User: The target is a DUF2442 domain-containing protein from Spirochaetia: MIQVIQVLPQDNYDVVIYFNNGVIKKYNVGHLVGKGVFKVLEDKKFYRENCTVLNHTLAWTLDGSYDPEHCIDLDPLVLYQEGVVIQDPLEVRA

The starting nanobody, numbered sequentially along its chain, is: EVQLVESGGGLVQPGGSLRLSCAASGRTFSKYALAWFRQAPGQEREFVAGISSGSGWRLYADSVRGRFTNSRDNSKNTLYLQMNSLRAEDTAVYYCAALESDFFDGEPPPSEMDYWGQGTLVTVSS

The two are predicted to dock like this:
């Protein structure tokens, strides 16, 4: 079962996503910004600071409570299938 | 136009689990917002869970939140509903439905959905 274990929001609405199988992908959420529940992402502080893992996937906590029932979350299989494989951006080259 | 076929229904004890599948025909599966509805005898069809096109954003009815998980596999043209901690009140015919536009603004009523499957029966009984 594919799950997200870590997320790193980037300045351009790219989100780096670490999956439980060791694969790392990048997924851009910019096309959602301004649509319905995603209007909150127009605030880049909210986008960066409320981005987290809830329900084993990429999510944004809506009220800062980190309640998995009060968040925007995305299907991890969609993220896995639609994301672009990348190298770990946190690794330091030897 | 899309055709939807549900499967995976059956008899299960309270507290048990079932996984429903909805197979879709068509090359444009990924453009549809998808939903599960259910209808118990003598009741109106009610929204259970939805998943947006594109992003896979998920929405649940309060009665199933935390117990049911909606997901989609666009490579297999399949929508899934994982049902855990089943209760007698979950007994119903479960329908897969598709909408040619998204439902970012909340739960869609049944009248808004463009396409329906024939349903699959889930019975939760001792």
């Amino acid at each position: 079962m594919i799950q997200v274990i870590q997320v790193l929001p980037q300045d351009n609405y790219d989100v780096v996503i670490y999956f439980n199988n060791g694969v790392i992908k990048k997924y851009n959420v910019g096309h959602l910004v301004g649509k319905g529940v995603f209007k909150v992402l127009e605030d880049k502080k909210f986008y960066r600071e409320n981005c987290t893992v809830l329900n084993h996937t990429l999510a944004w906590t809506l009220d800062g409570s980190y309640d998995p029932e009060h968040c925007i979350d995305l299907d991890p299989l969609v993220l896995y299938q639609e994301g672009v494989v990348i190298q770990d951006p946190l690794e330091v080259r030897a | 136009e899309v055709q939807l076929v549900e499967s995976g229904g059956g008899l299960v004890q309270p507290g048990g689990s079932l996984r429903l599948s909805c197979a879709a025909s068509g090359r444009t599966f990924s453009k549809y917002a998808l939903a599960w509805f259910r209808q118990a005898p003598g009741q109106e069809r009610e929204f259970v869970a939805g998943i947006s096109s594109g992003s896979g954003w998920r929405l649940y009815a309060d009665s199933v939140r935390g117990r049911f998980t909606n997901s989609r596999d666009n490579s297999k043209n399949t929508l899934y509903l994982q049902m855990n901690s089943l209760r007698a009140e979950d007994t119903a015919v479960y329908y897969c439905a598709a909408l040619e536009s998204d439902f970012f603004d909340g739960e869609p009523p049944p009248s808004e959905m463009d396409y329906w499957g024939q349903g699959t029966l889930v019975t939760v009984s001792s």

All structures and binding effects here are computed rather than measured.

As a first step, would Gly56Ile hurt how this binder sticks to the target?

Expert: Yes, it's predicted to hurt badly. Gly56, in the binder's CDR2 loop, forms a backbone-to-backbone hydrogen bond with target Asp75. With isoleucine, no reliable bound structure emerges. That close approach may depend on glycine's small size or unusual backbone freedom. The starting design remains the baseline.

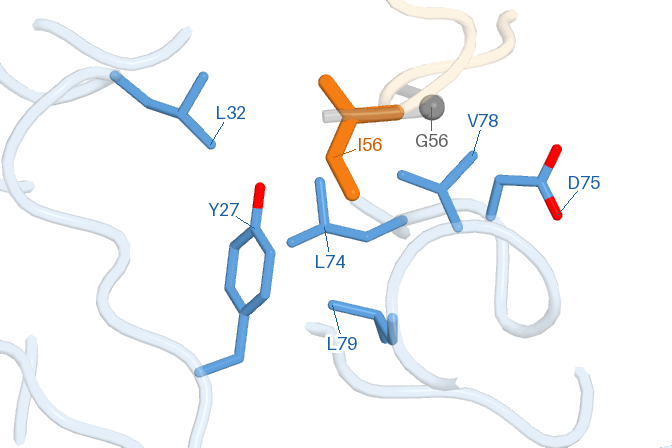
Gly56Ile near target Leu74 and Asp75, with the old residue gray, the new one orange and target residues blue. The close-ups each come from a single predicted structure, whose polar contacts are dashed; the description keeps to bonds found in a majority of the models.

User: Would Ile51Arg be a gain or a loss for binding?

Expert: A large predicted loss, so Ile51 stays. This CDR2 residue rests against target Asp75, while the arginine variant has no dependable placement. A positive charge beside aspartate sounds attractive, but position 51 usually helps support the loop, which a long, charged side chain may do poorly.

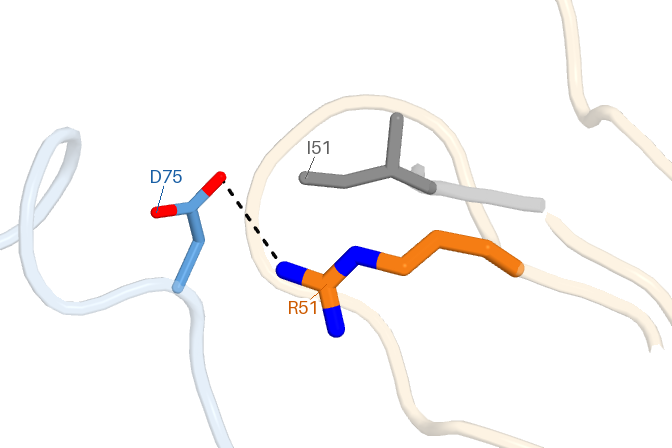
Ile51Arg with target Asp75.

User: What does Gly56Trp do to the strength of the complex?

Expert: It's expected to weaken it sharply, and the swap is dropped. Glycine's backbone bond to target Asp75 gives way to an uncertain binding mode. Like isoleucine, tryptophan probably demands room and restricts the loop.

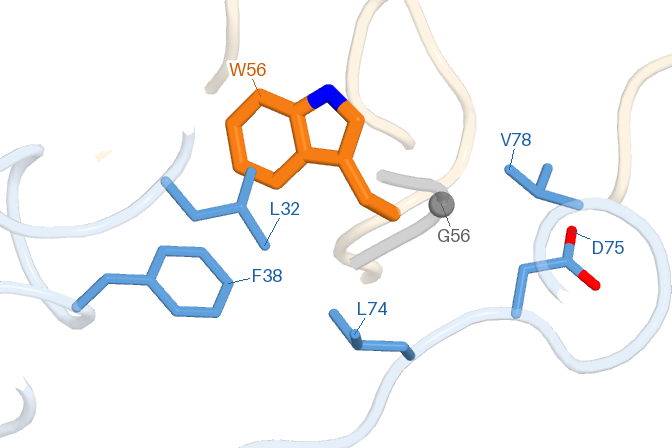
Gly56Trp among target Leu32, Phe38, Leu74 and Asp75.

User: If we make Ser55Lys, do we lose affinity?

Expert: Yes, predicted affinity falls steeply, so the baseline holds. Ser55 in CDR2 lies against target Leu32 and Leu74, whereas the lysine variant cannot be placed reliably. Those leucines would offer little compensation for burying a charge, which may explain the loss.

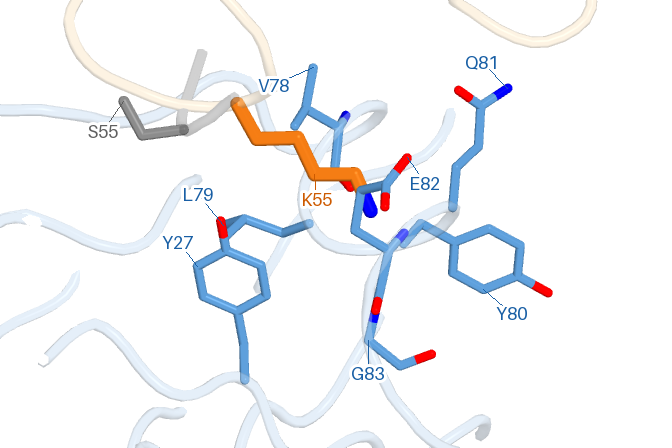
Ser55Lys overlaid on the baseline pose, near target Tyr27, Leu79 and Glu82.

User: Does Arg58Val reduce the binder's affinity?

Expert: Yes, it greatly reduces modelled affinity, and Arg58 is kept. This CDR2 arginine holds target Asp73 through both a backbone hydrogen bond and a salt bridge, and also touches target Asp75. Valine yields no convincing complex, plausibly because it lacks arginine's reach and charged guanidinium tip.

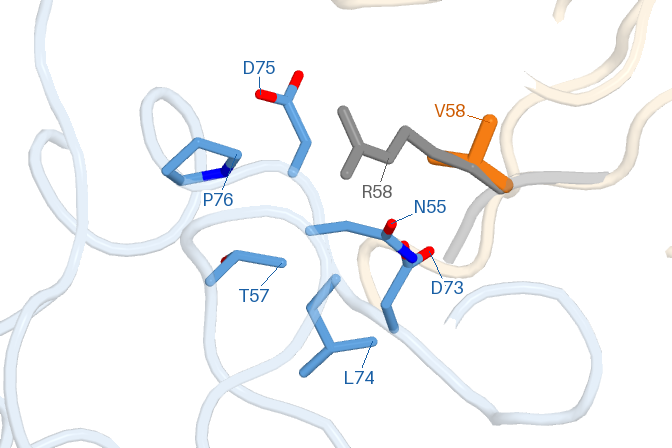
Arg58Val overlaid on the baseline pose, beside target Asp73 and Asp75.

User: Any binding benefit from Gly56Ser?

Expert: None. It's a severe predicted liability and is discarded. The complex becomes too uncertain to trace the bond to target Asp75. Serine is small, so this suggests that even a minimal side chain disturbs the fit or the backbone shape.

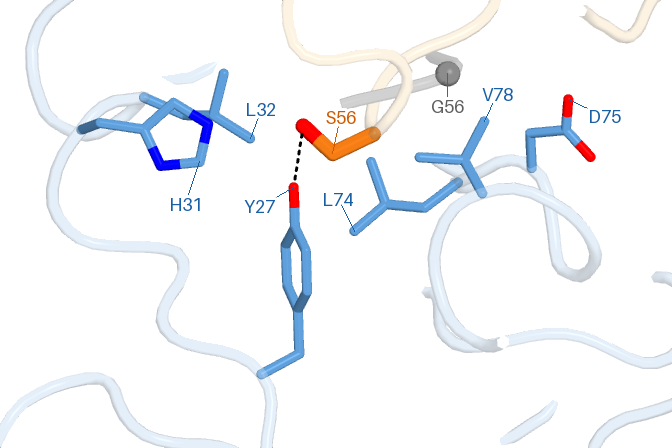
Gly56Ser near target Tyr27, Leu74 and Asp75.

User: Would Arg58Lys hurt binding?

Expert: Yes, it should hurt a great deal, so arginine stays. Lysine keeps the positive charge, yet no clear arrangement replaces the contacts with target Asp73 and Asp75. Charge alone seems insufficient: arginine's flat tip can donate several hydrogen bonds in a geometry lysine cannot copy.

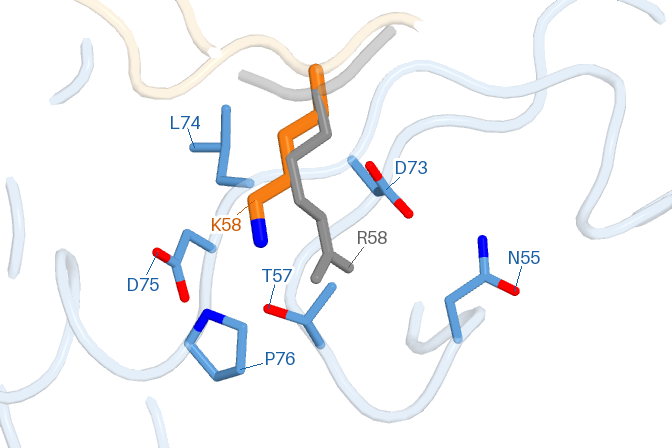
Arg58Lys overlaid on the baseline pose, beside target Thr57, Asp73 and Asp75.

User: Would Gly56Arg be a gain or a loss?

Expert: A heavy computed loss, leaving the baseline unchanged. The variant finds no settled position on the target. Although target Asp75 is acidic, glycine bonds to its backbone, and an opposite charge apparently cannot make up for disturbing that fit.

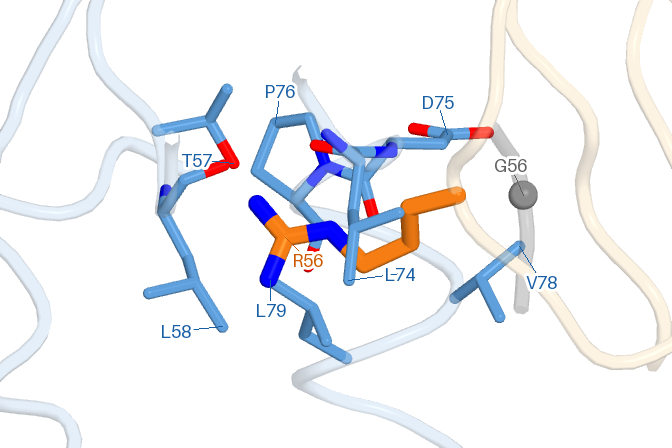
Gly56Arg overlaid on the baseline pose, near target Leu74, Asp75 and Pro76.

User: What does Gly56Leu do to the strength of the complex?

Expert: It weakens it greatly in the prediction, so glycine is retained. Leucine could in principle suit the nearby hydrophobic target residues, but no trustworthy complex results. The backbone pairing with target Asp75 seems to matter more than added greasy surface.

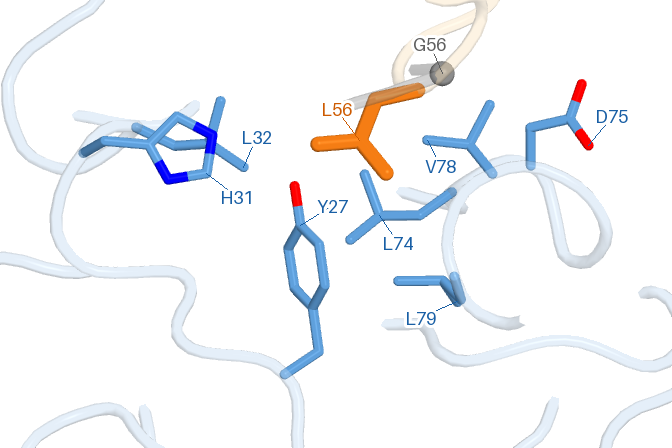
Gly56Leu among target Leu32, Leu74, Asp75 and Leu79.

User: If we make Gly56Pro, do we lose affinity?

Expert: Yes, expected affinity drops sharply, and the swap is set aside. The binding mode is unresolved. Proline locks the backbone and lacks an amide hydrogen, either of which could spoil the bond glycine makes with target Asp75.

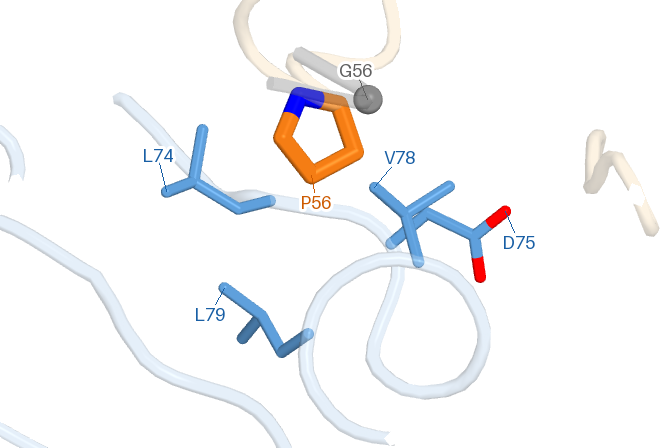
Gly56Pro overlaid on the baseline pose, near target Leu74, Asp75 and Val78.

User: Do Trp57Phe, Glu100Val and Ser101Arg together reduce affinity?

Expert: No, they raise predicted affinity, and all three enter the baseline. In CDR2, Phe57 meets the same hydrophobic target residues as tryptophan: Val37, Phe38 and Ile72. Positions 100 and 101 in CDR3 make no lasting target contact before or after, though binder Phe104 gains contact with target Leu32. The smaller ring may fit better, or CDR3 may settle differently, but no single swap can take the credit.

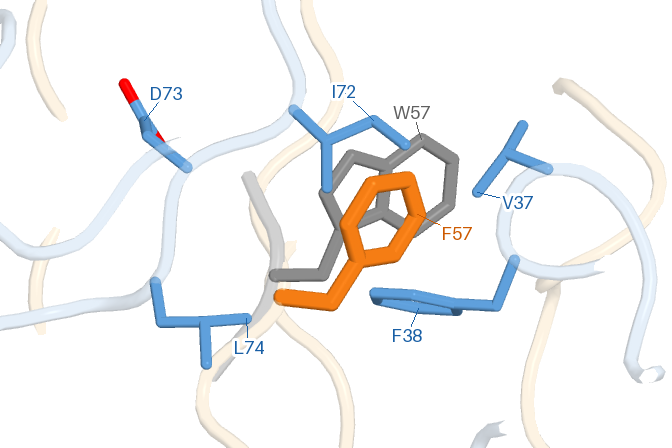
Trp57Phe with target Val37, Phe38 and Ile72.

User: Any binding benefit from combining Ser55Gly, Gly56Ser and Phe104Glu?

Expert: None. The set is a major predicted liability and is not carried forward. In the baseline, Ser55 touches target Leu32 and Gly56 bonds to target Asp75. Phe104 nestles against target Leu32, Lys35 and Phe38, with a backbone bond to Val37. The variant has no credible docking. Gly56Ser is already damaging alone in the starting design, so the other swaps' share is unclear.

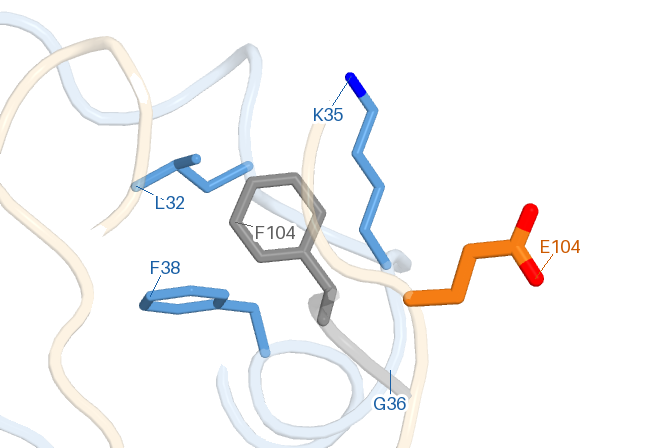
Phe104Glu overlaid on the baseline pose, near target Leu32, Lys35 and Phe38.

User: Would Gly54Ile hurt how the binder sticks?

Expert: No, it should actually help, and it joins the baseline. This CDR2 position gives up a backbone hydrogen bond to target Tyr27, and isoleucine only grazes target Leu32. However, neighboring Ser55 now contacts target Tyr27 and Leu74, hydrogen-bonding to the tyrosine. The benefit may be indirect, with the branched residue steering the loop into a better fit.

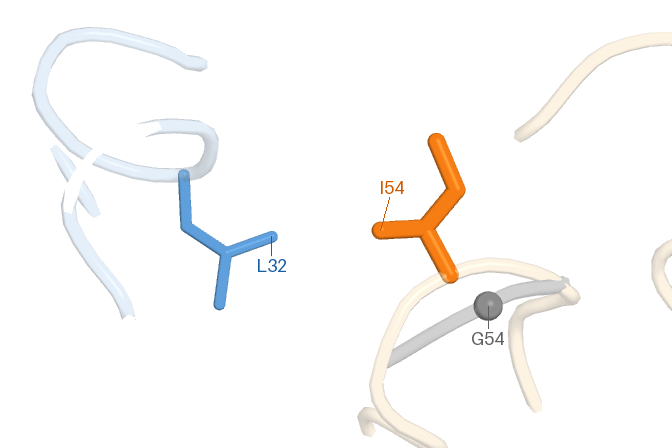
Gly54Ile with target Leu32.

User: Would Pro108Leu be a gain or a loss?

Expert: A predicted gain, and it is carried forward. Neither residue at this CDR3 position touches the target consistently, but binder Asp105 now meets target Gly36. Removing proline may let the loop adjust, though the contacts alone don't establish why it helps.

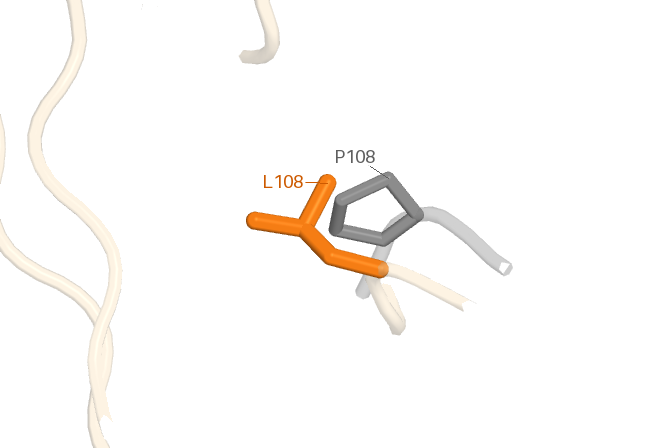
Pro108Leu, with no target residue close enough to be drawn.

User: What does Phe104Ser do to the strength of the complex?

Expert: It's predicted to weaken it severely, so Phe104 stays. Its ring lies against target Leu32, Lys35 and Phe38 while its backbone bonds to Val37. With serine, the binder's placement becomes uncertain. This lone swap suggests the ring is an anchor that a small polar group cannot replace.

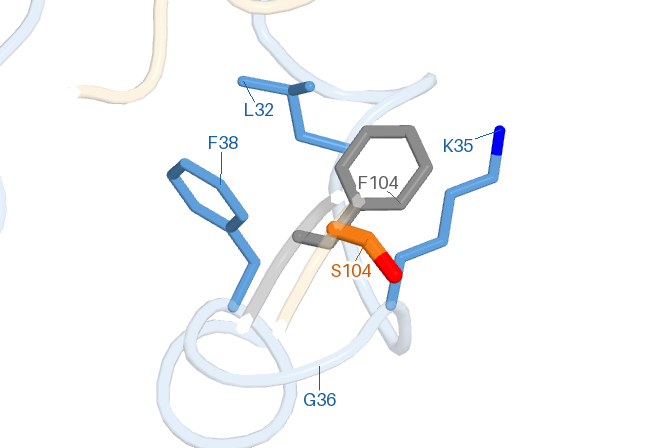
Phe104Ser overlaid on the baseline pose, near target Leu32, Lys35 and Phe38.

User: If we make Ser55Ile, do we lose affinity?

Expert: No, we're predicted to gain it, making this the new baseline. Serine's hydrogen bonds to target Tyr27 and His31 disappear. Isoleucine keeps the packing against target Tyr27, Leu32 and Leu74, reaches Leu79, and adds a backbone hydrogen bond to Glu82. Binder Phe57 also gains packing against target Leu74, as does binder Arg58 against target Asp73. This largely hydrophobic patch seems to welcome nonpolar bulk, which also fits the poor result with charged lysine.

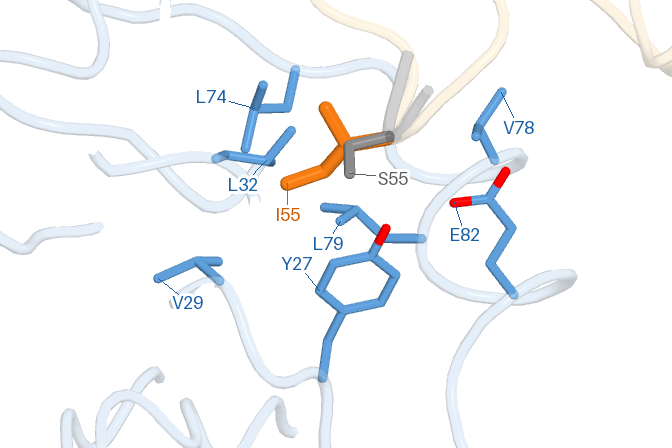
Ser55Ile among target Tyr27, Leu32, Leu74, Leu79 and Glu82.

User: Which design comes out best overall?

Expert: The one carrying Gly54Ile, Ser55Ile, Trp57Phe, Glu100Val, Ser101Arg and Pro108Leu. It is predicted to bind far better than the start, with a confidently modelled interface.

Its sequence is: EVQLVESGGGLVQPGGSLRLSCAASGRTFSKYALAWFRQAPGQEREFVAGISSIIGFRLYADSVRGRFTNSRDNSKNTLYLQMNSLRAEDTAVYYCAALVRDFFDGELPPSEMDYWGQGTLVTVSS

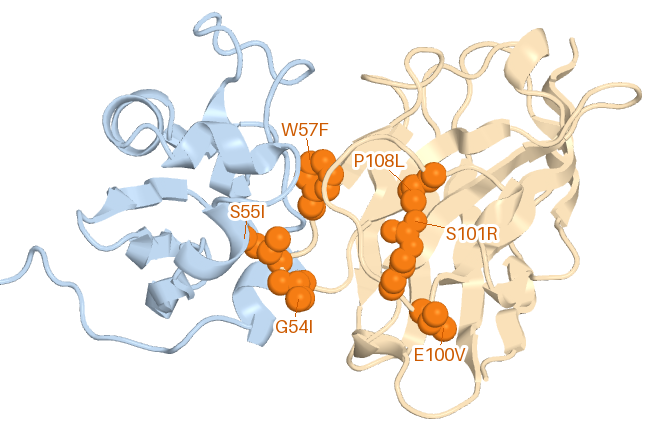
The whole final complex, with the target pale blue, the binder pale orange and side chains that differ from the start as orange spheres.

User: What does this target want from a binder?

Expert: The predictions favor a CDR2 that pairs its backbone with target Asp73 and Asp75, flanked by hydrophobic contacts. On the binder, that means isoleucine at 51, a nonpolar side chain such as isoleucine at 55, glycine at 56, an aromatic ring at 57, and arginine at 58 for the salt bridge. In CDR3, they favor Phe104 against target Leu32, Lys35 and Phe38. Ile54 and Leu108 appear to help indirectly, through loop shape. The binder's framework residues Arg65, Arg72 and Asp73 add contacts, but no step tests them.

The predictions argue against replacing Gly56, putting a long, positively charged side chain at 51 or 55, exchanging Arg58 even for lysine, or trading the ring at 104 for a small polar group.